The target is a thioredoxin-dependent peroxiredoxin from Archaea.

Target sequence: MIREGDSVPKFEVKNQDGEKVVSEKIEDAVIYFYPKADTPGCTKEACSFRDNINRLEDKKLEVYGASTDSVEAQKKFAEKYNLNFDLLADQDGNVAGKFGVLQESGYAERTTFILRNGDIEKVFRKVDPEEHSDEVIRYLRMNRK

Starting minibinder sequence: NKRINELIEAIIDARGMIVEVEEEGGDTSLYRESLEEKKEELEELLEELEETGELEEVDEDDLKPAKRVIALAEEILNQ

Structure prediction before any mutation:
Amino acid sequence: MIREGDSVPKFEVKNQDGEKVVSEKIEDAVIYFYPKADTPGCTKEACSFRDNINRLEDKKLEVYGASTDSVEAQKKFAEKYNLNFDLLADQDGNVAGKFGVLQESGYAERTTFILRNGDIEKVFRKVDPEEHSDEVIRYLRMNRK
Amino acid sequence: NKRINELIEAIIDARGMIVEVEEEGGDTSLYRESLEEKKEELEELLEELEETGELEEVDEDDLKPAKRVIALAEEILNQ
Repeated sequence: MIREGDSVPKFEVKNQDGEKVVSEKIEDAVIYFYPKADTPGCTKEACSFRDNINRLEDKKLEVYGASTDSVEAQKKFAEKYNLNFDLLADQDGNVAGKFGVLQESGYAERTTFILRNGDIEKVFRKVDPEEHSDEVIRYLRMNRK
Repeated sequence: NKRINELIEAIIDARGMIVEVEEEGGDTSLYRESLEEKKEELEELLEELEETGELEEVDEDDLKPAKRVIALAEEILNQ
């Protein structure tokens, strides 16, 4: 089980543009998992992160969304809602499995990891997609880093 | 298609809660009732679309997951 203080698991996966994303190049980031692209809650969560991207960048955090959707499905999702961050197409569930968030159903749990210097600083489990982006921002403001 | 995606998400979420609550030894009855209601609603919606000939108009990216989550719901409700 991945916990606060652990190093980020090693992974390699394609984003919605078919580009390789490797964990060794991710040092400071929000990685949030969602069950399925283009469903109402997942869409609200993605749009909220899109709308708050500048606030996260001010905290030196990149944003990655991840689900077991295909590259094509993630691309359609990103284009439909003008999403401005990487969507990881974890179709075989390998990334979700390494993070301990892959359900028996093959869908990812609603769990978010905040990474600093390649280590997991904070884990948000069972997130409410309608309020989660604000929850992350509030955490970052209270922790000043 | 919008209602289909709402029901897919609701089924995935409810199923996930059943698994988690069972692992903690909790009471799953409300989640199982919710899951059954959403599964039946999705089944009725798909049946209605088939009867009206509109099922072919449903995006395959919605139809395949809809059938999959119905099957997943049936599996856990029979346990």

None of these binders was made or assayed; all structures and binding effects are predictions.

Round 1 made the swap L72N in the binder's third helix, where Leu72 rested against target Ser105. The swap was notable for sharply impairing predicted binding. The variant could not be placed reliably on the target, and the starting design remained the parent. Asparagine is polar and a poorer helix former than leucine, so it may have cost both packing and helix stability.

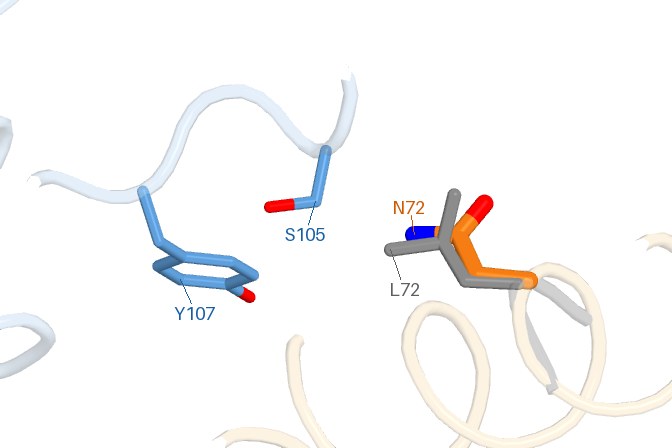
L72N is overlaid on the parent's pose, with the old side chain in gray, the new one in orange, and target Ser105 and Tyr107 in blue. These views use one predicted model apiece and draw its polar contacts as dashes; the discussion ignores those that don't recur across predictions.

Round 2 tried I12P in the first helix, where Ile12 packed against target Pro35 and Tyr107. This likely made a far looser binder than the parent, by prediction, and no dependable binding mode emerged. Proline lacks the backbone hydrogen that a helix needs, so it probably distorted the helix while also removing a hydrophobic contact.

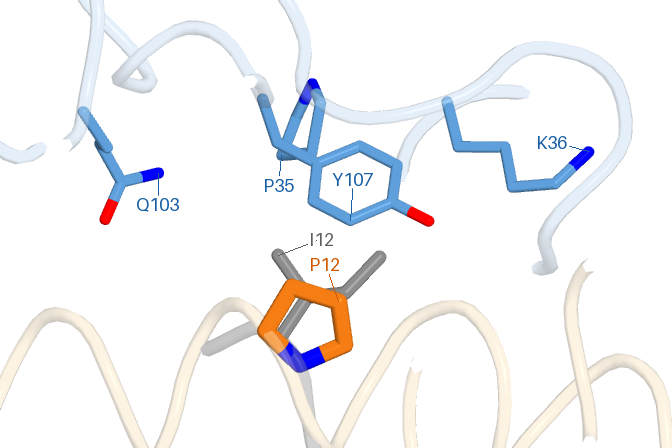
I12P is overlaid on the parent's pose beside target Pro35, Lys36, Gln103 and Tyr107.

Round 3 combined two first-helix swaps, E9S/R15L. Binder Glu9 lay against target Thr39, Pro40 and Gly41, hydrogen-bonded to Thr39 and the backbone of Gly41 and Cys42, and formed a salt bridge with Arg110. Binder Arg15 touched target Ser105. The variant's predicted affinity decreased greatly, and its position on the target was uncertain. Loss of the glutamate's network seemed the likelier cause, though this round could not separate the swaps.

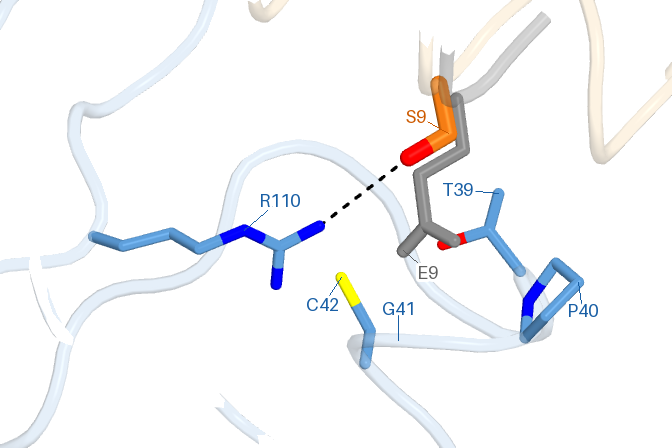
E9S is shown with target Thr39, Pro40, Gly41, Cys42 and Arg110.

Round 4 tested E9K/L72F, replacing the glutamate paired with target Arg110 and the leucine on target Ser105. The modelled interface was much less stable, with no trustworthy arrangement to inspect. Lysine would bring a positive charge toward Arg110, a plausible source of repulsion. The effect of the bulkier phenylalanine remained unknown.

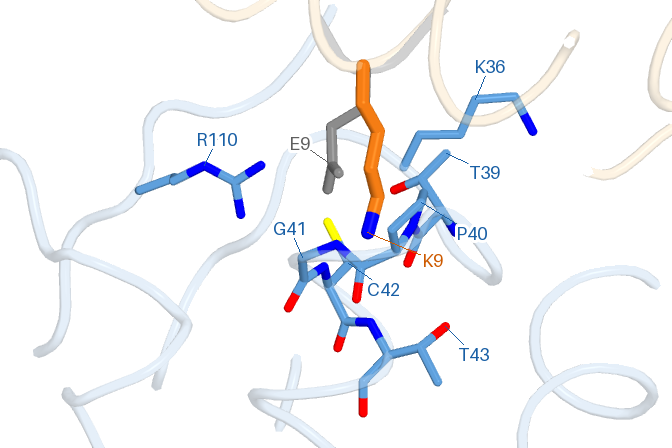
E9K is superimposed on the parent's pose among target residues including Thr39, Cys42 and Arg110.

Round 5 made D61S/V69I in the third helix. Binder Asp61 had formed a salt bridge with target Lys76, and binder Val69 had packed against target Tyr107. Put simply, the pair was predicted to stick less tightly. Ser61 only grazed target Lys36, and Ile69, although larger than valine, made little contact with Tyr107. Either the missing charge pair or the poorer packing could explain the loss.

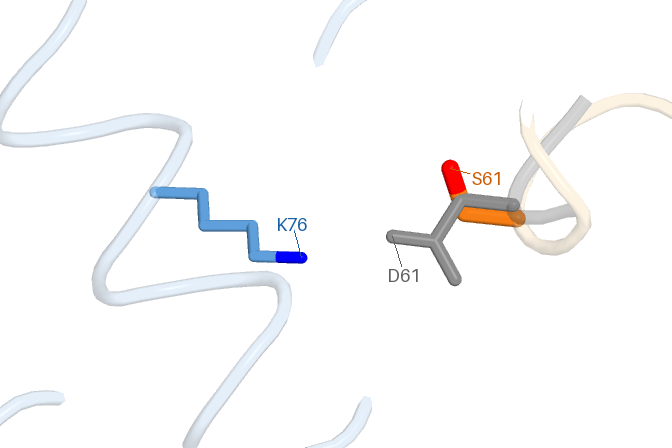
D61S is shown with target Lys76.

Round 6 tried I12V, trimming a methyl group from the side chain that met target Pro35 and Tyr107. The computed outcome was a destabilized complex, though the loss was smaller than with proline. No reliable placement was found. Since even this conservative swap hurt, the patch probably needed the full reach of isoleucine.

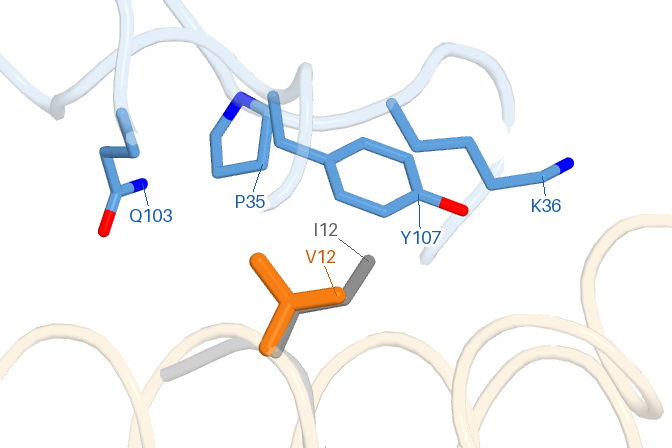
I12V appears beside target Pro35, Lys36, Gln103 and Tyr107.

Round 7 introduced E9Y/R15Q, changing the glutamate held by target Thr39, Gly41, Cys42 and Arg110, and the arginine against target Ser105. The pair merited attention because it severely impaired predicted binding. Its contacts were too uncertain to describe. Tyrosine is bulky and uncharged, and presumably could not replace a carboxylate that accepted hydrogen bonds from several directions; the glutamine's share was unresolved.

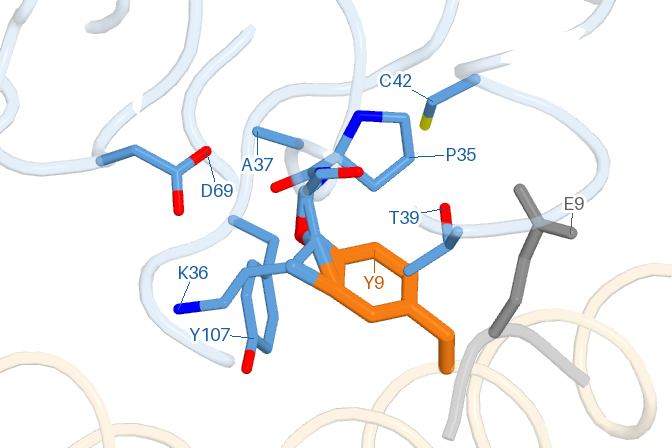
E9Y is shown among target residues including Pro35, Lys36, Thr39, Cys42 and Tyr107.

Round 8 made E9S alone, altering the partner of target Thr39 and Arg110 while keeping binder Arg15. The result was expected to be a far looser binder than the parent, and again had no well-defined position. Removing Glu9 was therefore sufficient for a large loss. Serine is probably too short to reach the same hydrogen-bond partners, and it has no charge to offer Arg110.

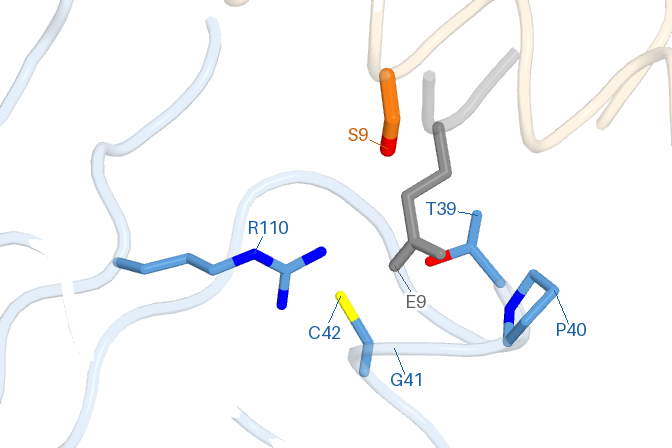
E9S appears with target Thr39, Pro40, Gly41, Cys42 and Arg110.

Round 9 tested E6D in the first helix, where Glu6 leaned on target Pro40. The variant's computed affinity decreased. Asp6 still touched Pro40, but binder Glu9 no longer packed against target Gly41. Aspartate keeps the charge with a shorter reach and a weaker preference for helices, which may have shifted how this turn sat on the target.

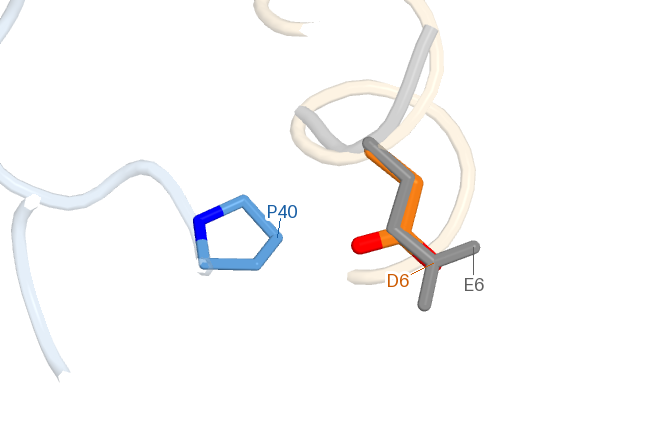
E6D is shown next to target Pro40.

Round 10 combined E9R/D61S, removing the acids that paired with target Arg110 and Lys76, respectively. The predicted interface was far less stable, and no credible docking remained. Arginine at position 9 would face a like charge, as lysine would have, and losing the Lys76 bridge may have added to the damage.

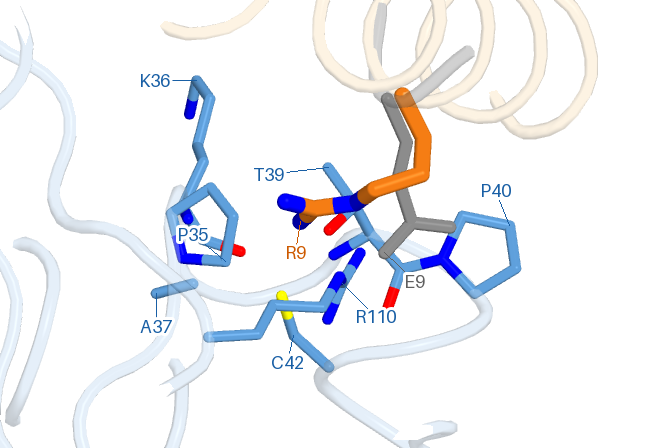
E9R is overlaid on the parent's pose near target residues including Thr39, Pro40, Cys42 and Arg110.

Round 11 made R15H/M17E in the first helix. Arg15 had rested on target Ser105, whereas Met17 had no persistent target contact. In short, the binder was predicted to stick more tightly, and it became the parent. His15 kept the Ser105 contact and Glu17 stayed off the target. Binder Val19 gained packing against target Glu104, while binder Glu9 lost its packing on target Gly41 and binder Glu24 its bridge to target Lys126. The helix may have settled differently, but these mixed changes did not clearly explain the gain or assign it to either swap.

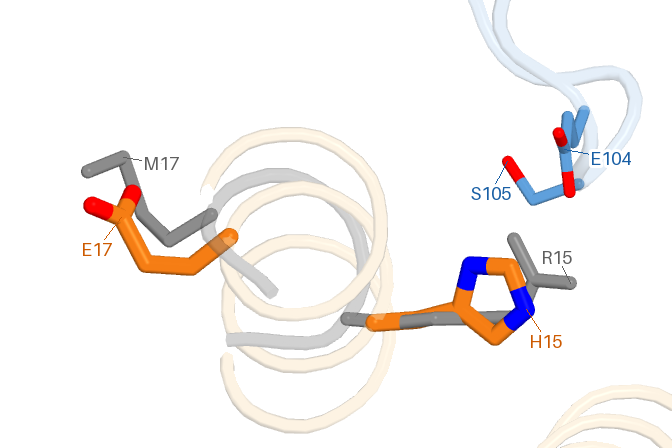
R15H/M17E is shown with target Glu104 and Ser105.

Round 12 tried P65D in the third helix, where Pro65 touched target Lys36. The swap stabilized the modelled complex and was carried forward. Asp65 packed against target Lys36 and Tyr107, forming a salt bridge with the former and a hydrogen bond with the latter. Lys36 also gained packing from binder Ile8 and a bridge from binder Asp62, and binder Asn5 hydrogen-bonded to the backbone of target Asp38. These additions, perhaps helped by removing a proline from the helix, apparently outweighed the nearby like charge of target Asp69.

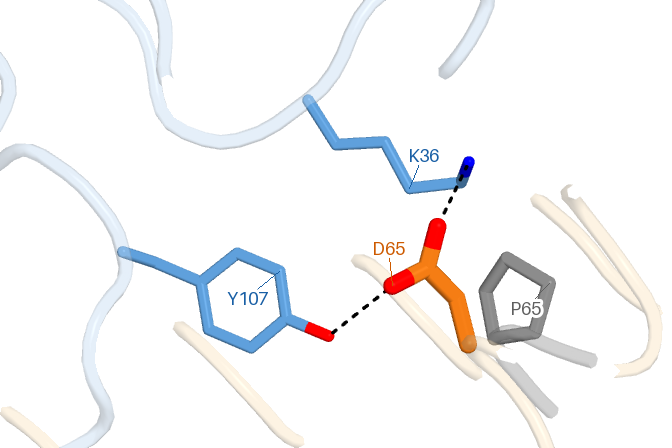
P65D is shown with target Lys36 and Tyr107.

Round 13 tested E22D at a first-helix position with no lasting target contact. The swap was informative in leaving predicted binding about where it was. Asp22 did not engage the target either, which probably explained the tolerance. The parent kept Glu22.

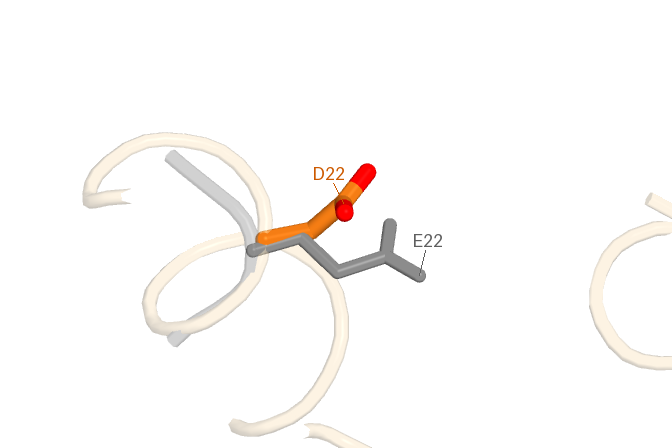
E22D is shown with no target residue near enough to draw.

Round 14 paired E6D/D65M. Binder Glu6 had touched target Pro40, and binder Asp65 had engaged target Lys36 and Tyr107. Relative to the parent, this was predicted to be a much looser binder, and it could not be positioned with confidence. Methionine could supply neither the aspartate's salt bridge nor a comparable hydrogen bond, which may have compounded the penalty seen earlier for E6D.

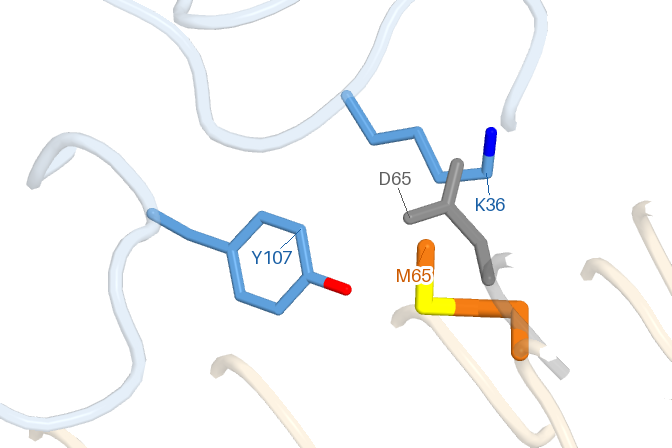
D65M appears beside target Lys36 and Tyr107.

Round 15 made V19K/R68S. In the first helix, Val19 touched target Glu104; in the third, Arg68 hydrogen-bonded to the backbone of target Ser105 and lay against target Tyr107. The variant's predicted affinity fell. Lys19 kept its packing and added a salt bridge to Glu104, but Ser68 lost the hydrogen bond and only brushed Tyr107. The new charge pair apparently could not make up for the arginine's long reach.

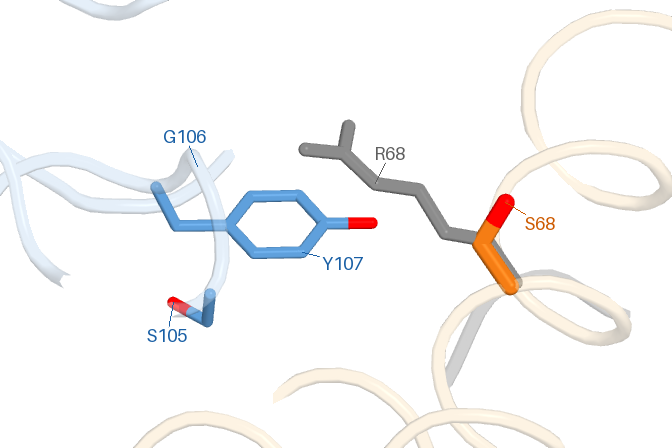
R68S is shown with target Ser105, Gly106 and Tyr107.

Round 16 tried D65N/R68L, changing residues that both touched target Tyr107 and also bonded to target Lys36 and Ser105, respectively. The resulting interface was computed to be less stable. Asn65 kept the Tyr107 hydrogen bond and Lys36 packing but not the salt bridge, while Leu68 lost the Ser105 bond and scarcely reached Tyr107. Binder Ile8 and Asp62 let go of Lys36, and binder Asp61 bridged to it instead, close to the like charge of target Asp69. Either swap could have contributed to the loss.

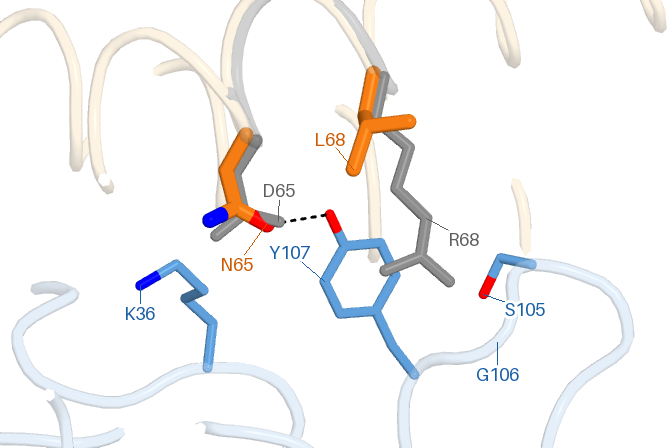
D65N/R68L is shown with target Lys36, Ser105, Gly106 and Tyr107.

Round 17 combined E6D/D59T. Binder Glu6 sat against target Pro40, and Asp59, in a binder loop, formed a salt bridge with target Lys76. Simply put, this binder was expected to stick less tightly. Asp6 retained the Pro40 contact, but Thr59 had no steady partner. The missing bridge may have mattered, although E6D alone had already hurt an earlier parent.

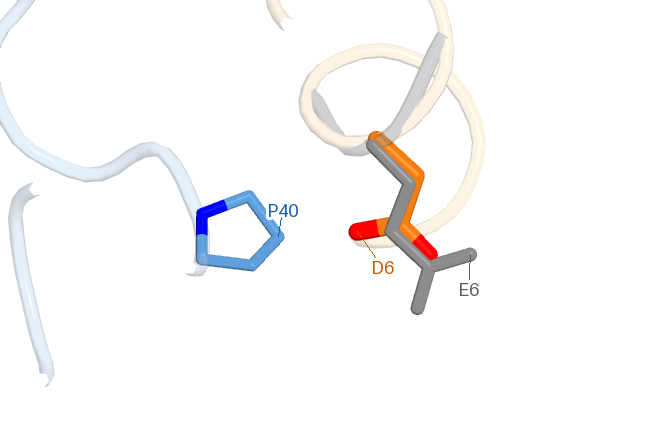
E6D appears beside target Pro40.

Round 18 made K2Y/I4V near the start of the first helix, where neither old residue held a steady target contact. The predicted outcome was a more stable complex, and both swaps were kept. Tyr2 packed against target Pro40, while Val4 stayed out of the interface. Aromatic rings often stack well on proline, making this a plausible source of the gain, but neither swap was tried alone.

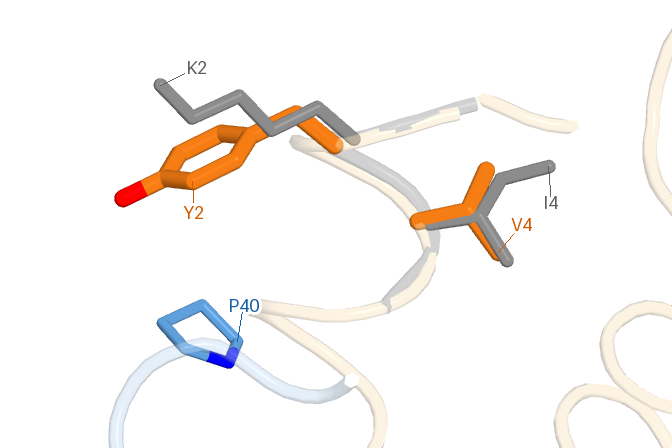
K2Y/I4V is shown with target Pro40.

The best design overall came from round 18 and carried K2Y/I4V/R15H/M17E/P65D. It was predicted to bind far better than the starting design, with a confidently modelled interface.

Final sequence: NYRVNELIEAIIDAHGEIVEVEEEGGDTSLYRESLEEKKEELEELLEELEETGELEEVDEDDLKDAKRVIALAEEILNQ

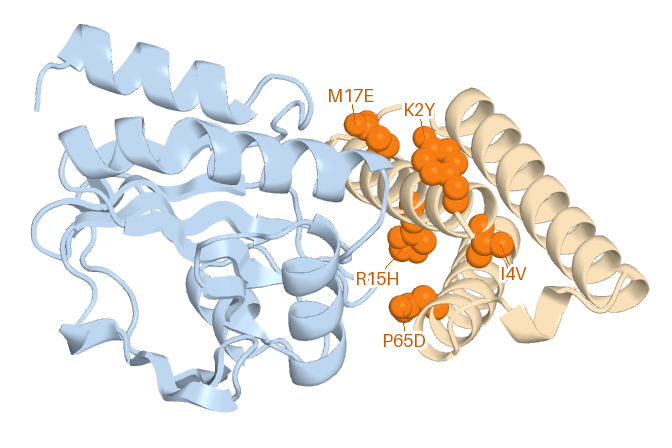
The whole final complex shows the target in pale blue, the binder in pale orange, and side chains that differ from the start as orange spheres.

The predictions favor a binder anchored by glutamate at position 9, hydrogen-bonded to target Thr39 and the Gly41 and Cys42 backbone and paired with target Arg110. Every variant without it fared far worse. They also favor isoleucine at 12 against target Pro35 and Tyr107, leucine at 72 against target Ser105, and glutamate over aspartate at 6 beside target Pro40.

Acidic side chains appear to suit the target's lysines. The clearest case is aspartate at 65, which serves both target Lys36 and Tyr107. Support for acids at 59 and 61 facing target Lys76, arginine at 68 and valine at 69 on target Tyr107, histidine at 15 on target Ser105, and tyrosine at 2 on target Pro40 comes only from paired swaps. Binder Asp13 and Glu20 bridge to target Arg110 and Lys126, respectively, but were never varied.

The predictions argue against neutral or positive residues at binder position 9, proline or valine at 12, asparagine at 72 and, less directly, removing the charge at 65. Even small trims at contact positions can be costly, and a new salt bridge should not be counted on to repay contacts given up elsewhere.